Scientist: The target is a thioesterase domain-containing protein from Pseudomonadota, and the binder is an antibody Fv.

Target sequence: MKADEINQFLKQAFSGGQPPVVEAADGQTARCRIAYHPHQIRPGGTLSGPTMMALADTAAYALVLSAIGFQPLAVTTNLSIHFMRKPKPKDLIADVRMMKLGKSLAVMDVAIHSDGEEDLVAHSVVTYSIPPQSHGEQTGAA

Starting design: VH: QVQLVQSGAEVKKPGASVKVSCKASGYTFEKFYLHWVRQAPGQGLEWMGYIRSEFGVTKYNEKFRGKATMTSDTSASTAYMELSSLRSDDTAVYYCARPEEGELSLAYWGQGTTVTVSS VL: DIVMTQSPSTLSASVGDRVTITCKASQDILDMLAWYQQKPGKAPKLLISDADDLQSGVPSRFSGSGSGTEFTLTISSLQPDDFATYFCQQFFNMQGTFGQGTKLEIK

In silico complex, binder last:
Amino acid sequence: MKADEINQFLKQAFSGGQPPVVEAADGQTARCRIAYHPHQIRPGGTLSGPTMMALADTAAYALVLSAIGFQPLAVTTNLSIHFMRKPKPKDLIADVRMMKLGKSLAVMDVAIHSDGEEDLVAHSVVTYSIPPQSHGEQTGAA
Amino acid sequence: QVQLVQSGAEVKKPGASVKVSCKASGYTFEKFYLHWVRQAPGQGLEWMGYIRSEFGVTKYNEKFRGKATMTSDTSASTAYMELSSLRSDDTAVYYCARPEEGELSLAYWGQGTTVTVSS
Amino acid sequence: DIVMTQSPSTLSASVGDRVTITCKASQDILDMLAWYQQKPGKAPKLLISDADDLQSGVPSRFSGSGSGTEFTLTISSLQPDDFATYFCQQFFNMQGTFGQGTKLEIK
Repeated sequence: MKADEINQFLKQAFSGGQPPVVEAADGQTARCRIAYHPHQIRPGGTLSGPTMMALADTAAYALVLSAIGFQPLAVTTNLSIHFMRKPKPKDLIADVRMMKLGKSLAVMDVAIHSDGEEDLVAHSVVTYSIPPQSHGEQTGAA
Repeated sequence: QVQLVQSGAEVKKPGASVKVSCKASGYTFEKFYLHWVRQAPGQGLEWMGYIRSEFGVTKYNEKFRGKATMTSDTSASTAYMELSSLRSDDTAVYYCARPEEGELSLAYWGQGTTVTVSS
Repeated sequence: DIVMTQSPSTLSASVGDRVTITCKASQDILDMLAWYQQKPGKAPKLLISDADDLQSGVPSRFSGSGSGTEFTLTISSLQPDDFATYFCQQFFNMQGTFGQGTKLEIK
């Protein structure tokens, strides 16, 4: 799937707020952004630990979709995250890299940084399970 | 071609420390996880942990937390593992290993470094 | 933590025998399992990844099977070069846990 298709699907699947935006995805890497909103009622707003975990998960899922096509039943089976540095009051960027795309699992590195900064604020390893599918009903065939 | 070349054998006394090196060639060192695995004489393999040098991330098997310290020098394409407060049961062969590209299983192994701790 | 248990610990067999080594995981690890062969004084050699994917250059008499919690390594016709210790390893949680090993002795 291309970034625009992934964004359309995420917007429909995301039940509250704004999902992270996929800026690029090519099946091996992806880049996602979550907008900075300082007025959230939660501590840290869009810069909180839970927000960074959700960004990592969604960015990894976007990479899976870009690599294998539409698969709404792929699910996160593991997410580990290391919080390294306080984020700046800016958007958060997740850069995702495919480490392994197997028959049943995708394992991905996620590097999170504040927009315009090279230093990481967090690093995550995310694993998605890919259920066995015997049909390709969401192919690009017209 | 991918190569992992480890430092030579070491003989140490209890209470000393040792630093084992693993020099990588034939690939972009910082882009891959590098694992450390030990094998005591006549025993099985034990996963000790990994380092991901691009991000400065390490993960340790809890058994070796406080015993082992993993570091790297990206400019030298070299990983290090330091063992502190050596005891006789730290006597083992220590391997570095790297996964195949796009895989997690350990395809490339160093030759091993024998560390002997004796009084 | 995921525990990998191999059986048997030692296996004696003759050339030409079919041998099977079992590895059991303490939880479901899907197909995230590798098999290694190690000969005395040598580093381990990767034989099989993802439970059943034979590595390039590994003889076809080696095969792997299983998923979830139980996995097998099979040598269909044992050769003298197959004398070694065999290890399984899981990668489900990035912790790389090994089984305790199976020593294959040829009669």

How does this design sit on the target?

Colleague: All the structures and binding effects here come from computation rather than measurement. Numbering is sequential along each chain, and I mark binder residues VH or VL.

The antibody lies across the target's strands and neighbouring loops. VH Tyr33 rests on target Met99 and hydrogen bonds to Asp109, while VH Phe55 covers target Asp109, Ala111, Leu120 and His123. VH Leu104 meets target Lys100 and Val107, and VL Leu30 and VL Met32 lean on target Leu105.

Salt bridges join VH Glu54 to target Arg97, VH Arg52 to target Asp109, VH Glu103 and VL Asp50 to target Lys100, and VL Asp52 to target Lys103. VH Lys31 and VH Arg52 also lie near the positive charge of target Arg97.

Scientist: With that as the template, what does VH Phe55Trp do in CDR-H2?

Colleague: It is predicted to be neutral. Tryptophan keeps the phenylalanine's partners and also reaches target Arg97. Elsewhere, VH Val57 picks up target Met84 and VL Met94 picks up target Val125. There seems to be room for a larger ring, but the added contact brings no clear advantage, so the template stays.

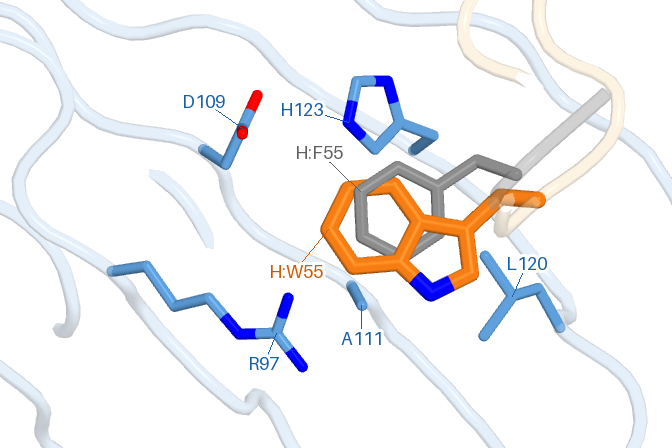
VH Phe55Trp is shown with the old side chain in gray, the new one in orange, and target Arg97, Asp109, Ala111, Leu120 and His123 in blue. The close-ups each come from a single predicted structure, whose polar contacts are dashed; the discussion ignores those that don't recur across predictions.

Scientist: What about VH Arg52Leu, in the same loop?

Colleague: Predicted affinity rises. Arginine pairs with target Asp109 but also sits close to Arg97, whereas leucine only grazes those two and His123. VH Phe55 loses target Asp109, and the VH Val57 and VL Met94 contacts from the previous round appear again. Relief of charge repulsion plausibly outweighs the lost salt bridge. This variant becomes the template.

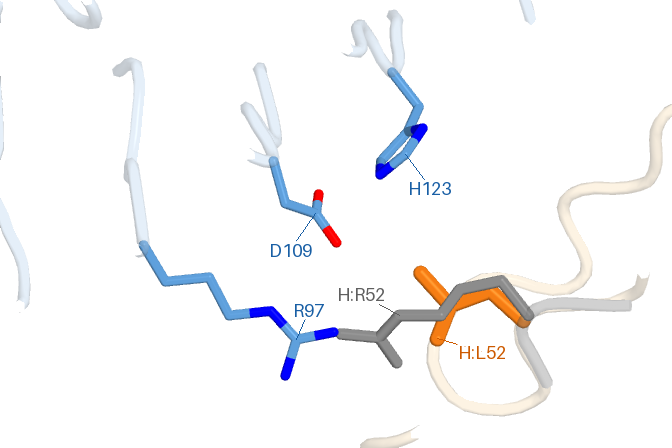
VH Arg52Leu is shown with target Arg97, Asp109 and His123.

Scientist: How does VH Phe55Tyr compare with that template?

Colleague: Predicted affinity is about the same. Tyrosine still lies against target Ala111 and Leu120, though no longer against His123. The ring appears to serve this mostly nonpolar patch with or without a hydroxyl, and the template keeps phenylalanine.

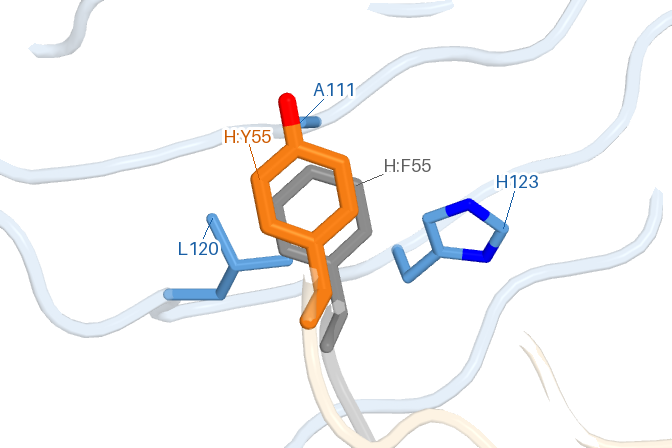
VH Phe55Tyr appears beside target Ala111, Leu120 and His123.

Scientist: And VH Val57Leu, a little further along CDR-H2?

Colleague: That is predicted to be deleterious, so valine stays. Both side chains touch target Met84 and His123, and the contacts alone don't explain the loss. Leucine is longer and branches further from the backbone, which may fit this spot less comfortably.

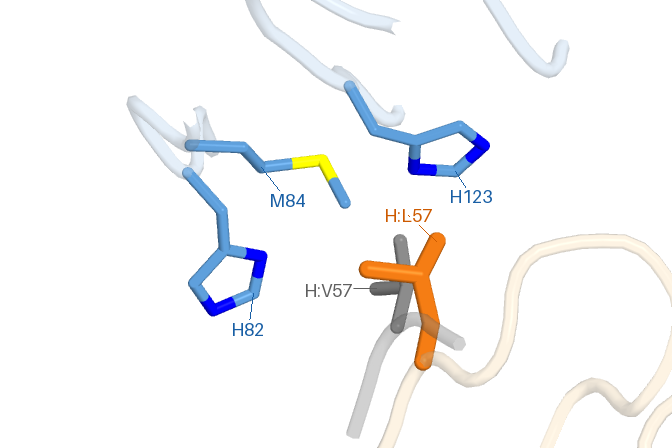
VH Val57Leu is drawn with target His82, Met84 and His123.

Scientist: Turning to CDR-L1, what happens with VL Leu30Phe?

Colleague: Predicted affinity increases. In the current template the leucine only brushes target Leu105, but phenylalanine settles against both Leu105 and Ser129. VL Asp52 also regains the salt bridge to target Lys103 seen in the starting design. The broad ring probably covers surface that leucine cannot reach, and the edit is carried forward.

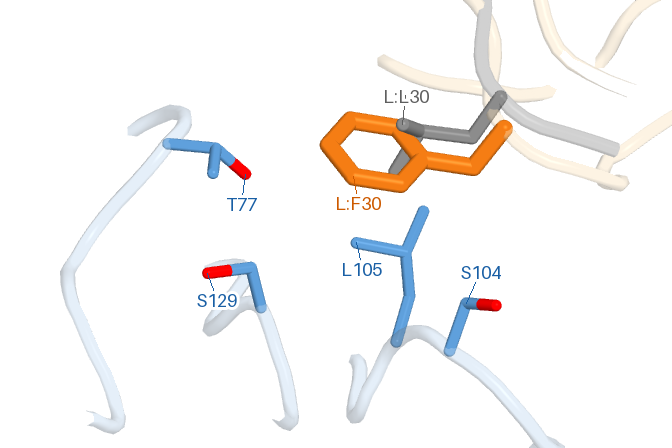
VL Leu30Phe is shown near target Thr77, Ser104, Leu105 and Ser129.

Scientist: What does VL Asn93Tyr do in CDR-L3?

Colleague: It is predicted to be harmless, with no real gain. Asparagine hardly reaches target Asn78, while tyrosine rests against it. Laying a ring on that polar side chain apparently adds little, and the template is unchanged.

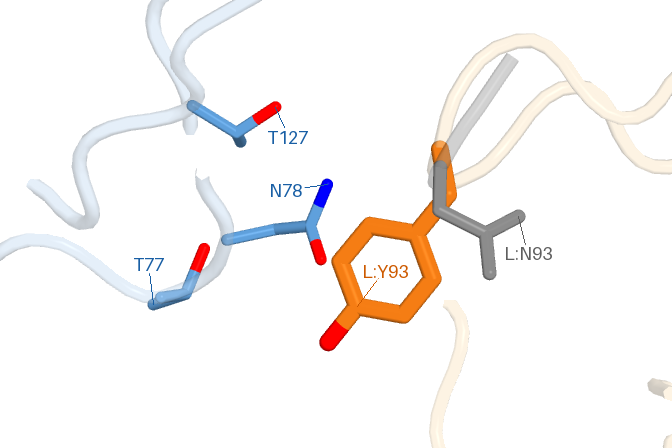
VL Asn93Tyr appears with target Thr77, Asn78 and Thr127.

Scientist: This round combines VL Phe30Val + VL Phe91Glu, in CDR-L1 and CDR-L3. What is the result?

Colleague: Predicted affinity falls sharply. Valine keeps target Leu105 but loses Ser129, and glutamate scarcely meets target Lys100, where the ring it replaces lay. The whole pose shifts: VH Phe55 leaves target Leu120 and His123, VH Val57 leaves target Met84, and VH Lys31 approaches the like charge of target Arg97. New packing by VH Tyr33 and VH Tyr50 does not compensate. Removing both rings may unseat the antibody, though neither edit can be blamed alone. Both are dropped.

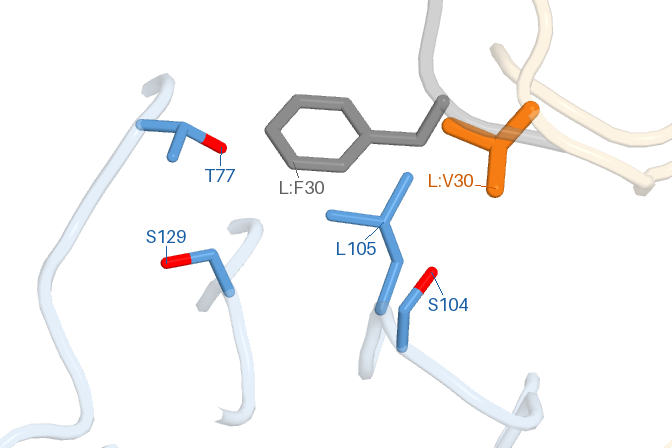
VL Phe30Val is drawn beside target Thr77, Ser104, Leu105 and Ser129.

Scientist: Back in CDR-H2, how does VH Tyr50Phe fare?

Colleague: The predicted effect is negligible. Neither residue makes a consistent contact with the target in this pose, which may be why removing the hydroxyl matters so little. Tyrosine remains in the template.

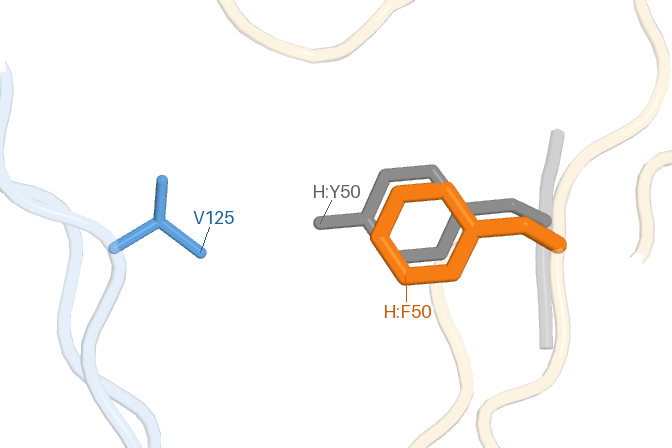
VH Tyr50Phe is shown with target Val125.

Scientist: What about VL Phe91Trp?

Colleague: Predicted affinity holds roughly level. Phenylalanine lies against target Lys100, whereas tryptophan finds no lasting partner. Meanwhile VL Phe92 gains target Asn78 and VH Phe55 loses target His123. These changes may offset each other, or the ring's contact with the lysine may count for little. The edit is not kept.

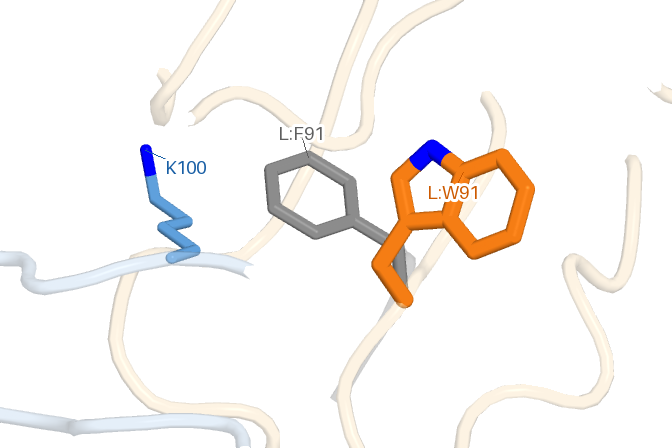
VL Phe91Trp appears with target Lys100.

Scientist: And VL Met32Leu, in CDR-L1?

Colleague: This edit is predicted to be neutral too. Leucine touches target Lys100 and Leu105, just as methionine does in the template. Either medium-sized hydrophobic side chain seems adequate, and methionine stays.

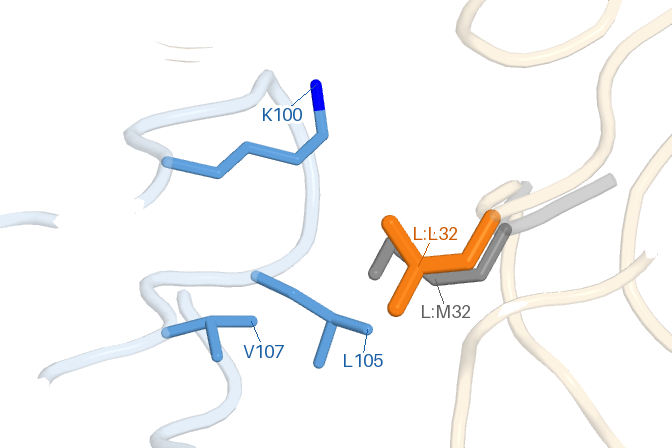
VL Met32Leu is drawn with target Lys100, Leu105 and Val107.

Scientist: What comes of VH Phe55Ser + VH Gly102Tyr, in CDR-H2 and CDR-H3?

Colleague: The pair is predicted to be very harmful. Serine gives up the ring's packing against target Ala111, Leu120 and His123, leaving only glancing contacts. Glycine lightly touches target Met99 and Lys100, and tyrosine skims a wider area without settling on it. Lost hydrophobic cover could explain the drop, but so could replacing a flexible glycine with a bulky residue. This round cannot separate them, and neither is adopted.

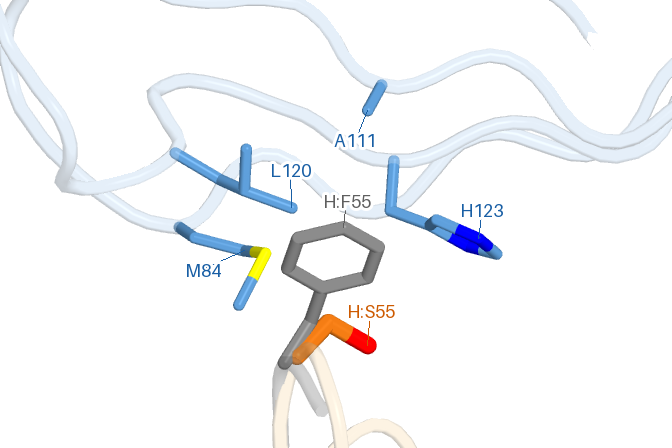
VH Phe55Ser is shown near target Met84, Ala111, Leu120 and His123.

Scientist: How about VH Val57Ile + VL Met94Gly, the latter in CDR-L3?

Colleague: Predicted affinity barely changes, although the contacts rearrange. Isoleucine keeps target His123 and trades Met84 for Asp109 and Ala111, while VH Phe55 comes off its patch. Glycine loses the methionine's contact with target Met99, but VH Tyr50 now meets that residue and hydrogen bonds to target Asp109, against which VH Tyr33 also packs. Gains and losses seem to balance, so the template stands.

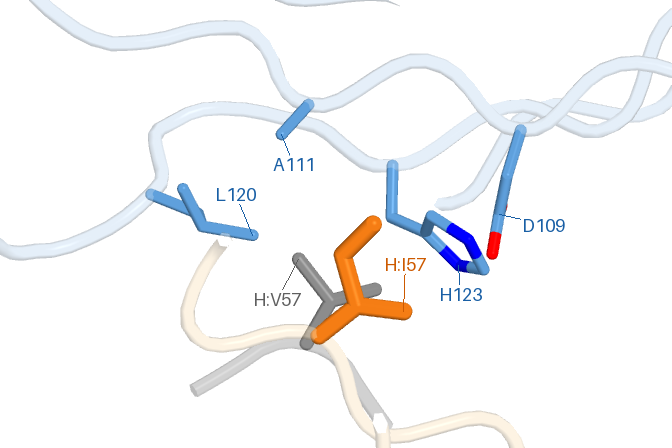
VH Val57Ile is shown with target Asp109, Ala111, Leu120 and His123, the old binder laid onto the new pose.

Scientist: In CDR-H3, what does VH Leu104Phe do?

Colleague: Predicted affinity decreases. Phenylalanine meets the same target residues as leucine: Met99, Lys100 and Val107. VL Phe30 gains target Thr77 and VL Met32 gains target Val107, but VL Met94 loses target Met99. The larger ring may crowd this part of the interface, though the contacts don't establish that. Leucine is retained.

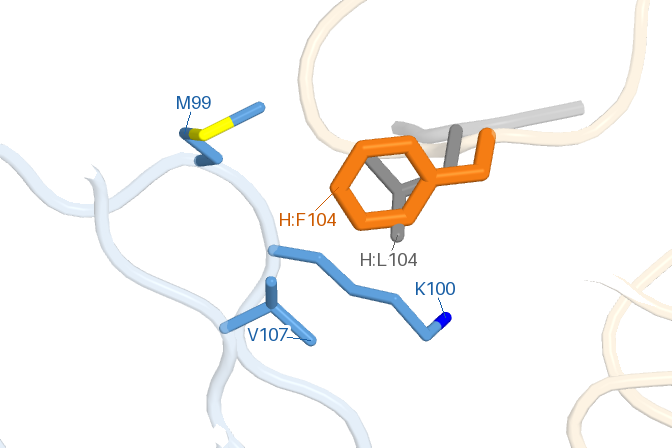
VH Leu104Phe appears beside target Met99, Lys100 and Val107.

Scientist: And the combination VH Phe55Tyr + VH Leu104Val?

Colleague: Together they are predicted to be harmless but no improvement. Tyrosine again keeps target Ala111 and Leu120 without His123. Valine holds target Lys100 but lets go of Met99 and Val107, while VL Phe30 gains target Thr77. In this pairing at least, shrinking VH Leu104 seems easier to accommodate than enlarging it was. The template stays as it is.

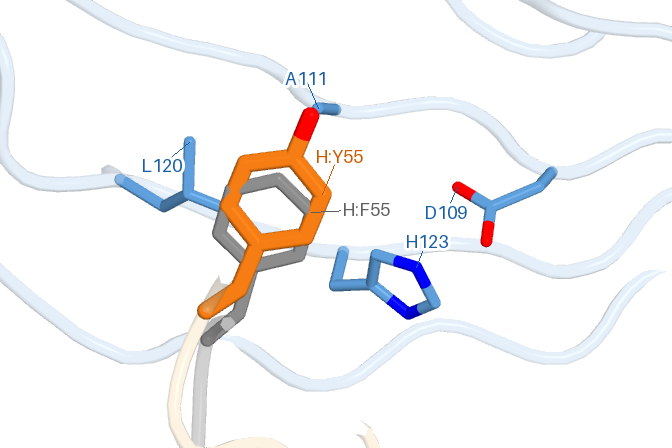
VH Phe55Tyr is drawn with target Asp109, Ala111, Leu120 and His123.

Scientist: What happens with VL Asp50Glu + VL Phe91Tyr, in CDR-L2 and CDR-L3?

Colleague: The predicted effect is positive, and both edits enter the template. Aspartate makes only a salt bridge to target Lys100. Glutamate keeps that bridge, lies against target Lys100 and Lys103, and forms hydrogen bonds with Lys103 that involve each residue's backbone. Tyrosine gives up the ring's contact with target Lys100, while VH Glu103 now packs against that lysine. Glutamate's extra methylene plausibly helps it reach the target loop, but neither edit appears alone, so the credit belongs to the pair.

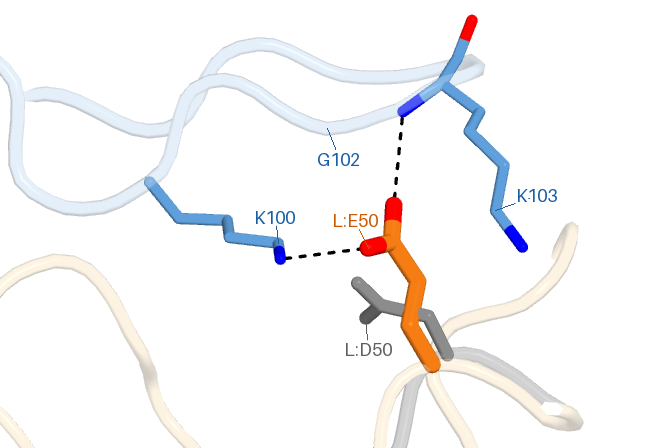
VL Asp50Glu is shown with target Lys100, Gly102 and Lys103.

Scientist: What about VL Asp31Trp + VL Asp53Glu, in CDR-L1 and CDR-L2?

Colleague: The predicted effect is strongly negative. VL Asp31 only skirts target Lys103 and Ser104, whereas tryptophan presses on Gly102 and Lys103. Either acid at VL position 53 makes just slight contact with target Lys103. VL Glu50, however, loses its packing against that lysine and its hydrogen bond to the lysine's backbone. The bulky ring may disturb that arrangement, and it removes a negative charge near a basic loop, but the edits are not separated. Neither is kept.

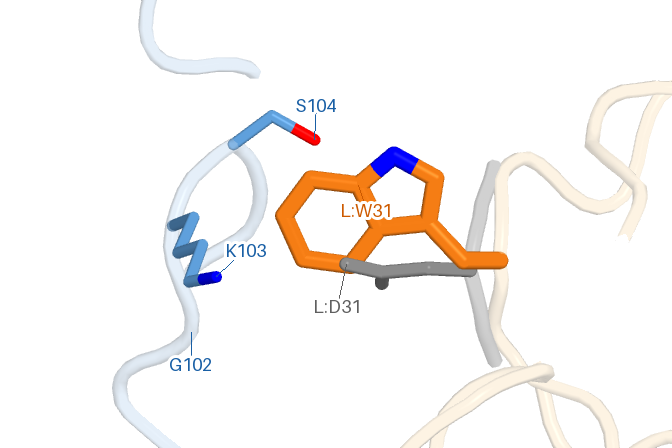
VL Asp31Trp appears near target Gly102, Lys103 and Ser104.

Scientist: Which design ranks best overall?

Colleague: The one carrying VH Arg52Leu + VL Leu30Phe + VL Asp50Glu + VL Phe91Tyr. Its predicted affinity is far above that of the starting design, and its interface is modelled with confidence.

Its sequence is: VH: QVQLVQSGAEVKKPGASVKVSCKASGYTFEKFYLHWVRQAPGQGLEWMGYILSEFGVTKYNEKFRGKATMTSDTSASTAYMELSSLRSDDTAVYYCARPEEGELSLAYWGQGTTVTVSS VL: DIVMTQSPSTLSASVGDRVTITCKASQDIFDMLAWYQQKPGKAPKLLISEADDLQSGVPSRFSGSGSGTEFTLTISSLQPDDFATYFCQQYFNMQGTFGQGTKLEIK

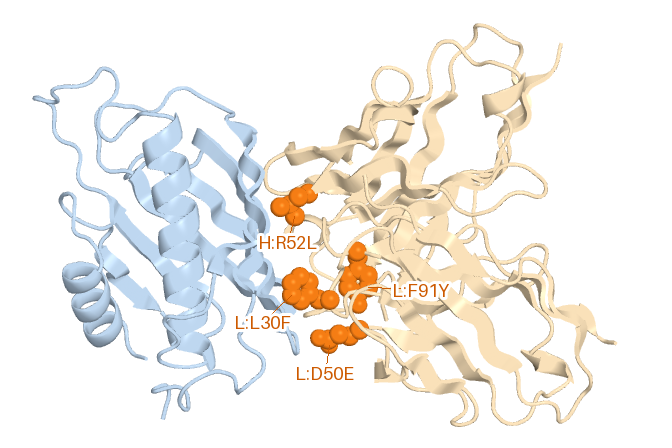
The whole final complex is shown with the target in pale blue, the binder in pale orange, and side chains that differ from the start as orange spheres.

Scientist: So what does this target want from a binder?

Colleague: The predictions favor acids facing its lysines and well-fitted hydrophobic side chains over its strands. VH Glu103 and VL Glu50 pair with target Lys100, while VL Glu50 and VL Asp52 engage target Lys103. Near target Arg97, they prefer leucine to arginine at VH position 52, even at the cost of a salt bridge.

Aromatic rings carry much of the rest. VL Phe30 covers target Leu105, VH Tyr33 links target Met99 and Asp109, and VH Phe55 lies over target Ala111 and Leu120, where tyrosine or tryptophan does about as well. VL position 91 also accepts different rings. Aliphatic side chains complete the surface, with VH Val57 on target Met84 and His123, and VH Leu104 on target Met99, Lys100 and Val107.

The predictions disfavor leucine at VH position 57 and phenylalanine at VH position 104. With less certainty about the individual edits, they also argue against swapping the rings at VH position 55 or VL positions 30 and 91 for small or charged residues, and against adding bulk at VH Gly102 or VL Asp31. Extra contact alone often leaves predicted affinity unchanged, so each side chain is best judged together with what its neighbours gain or lose.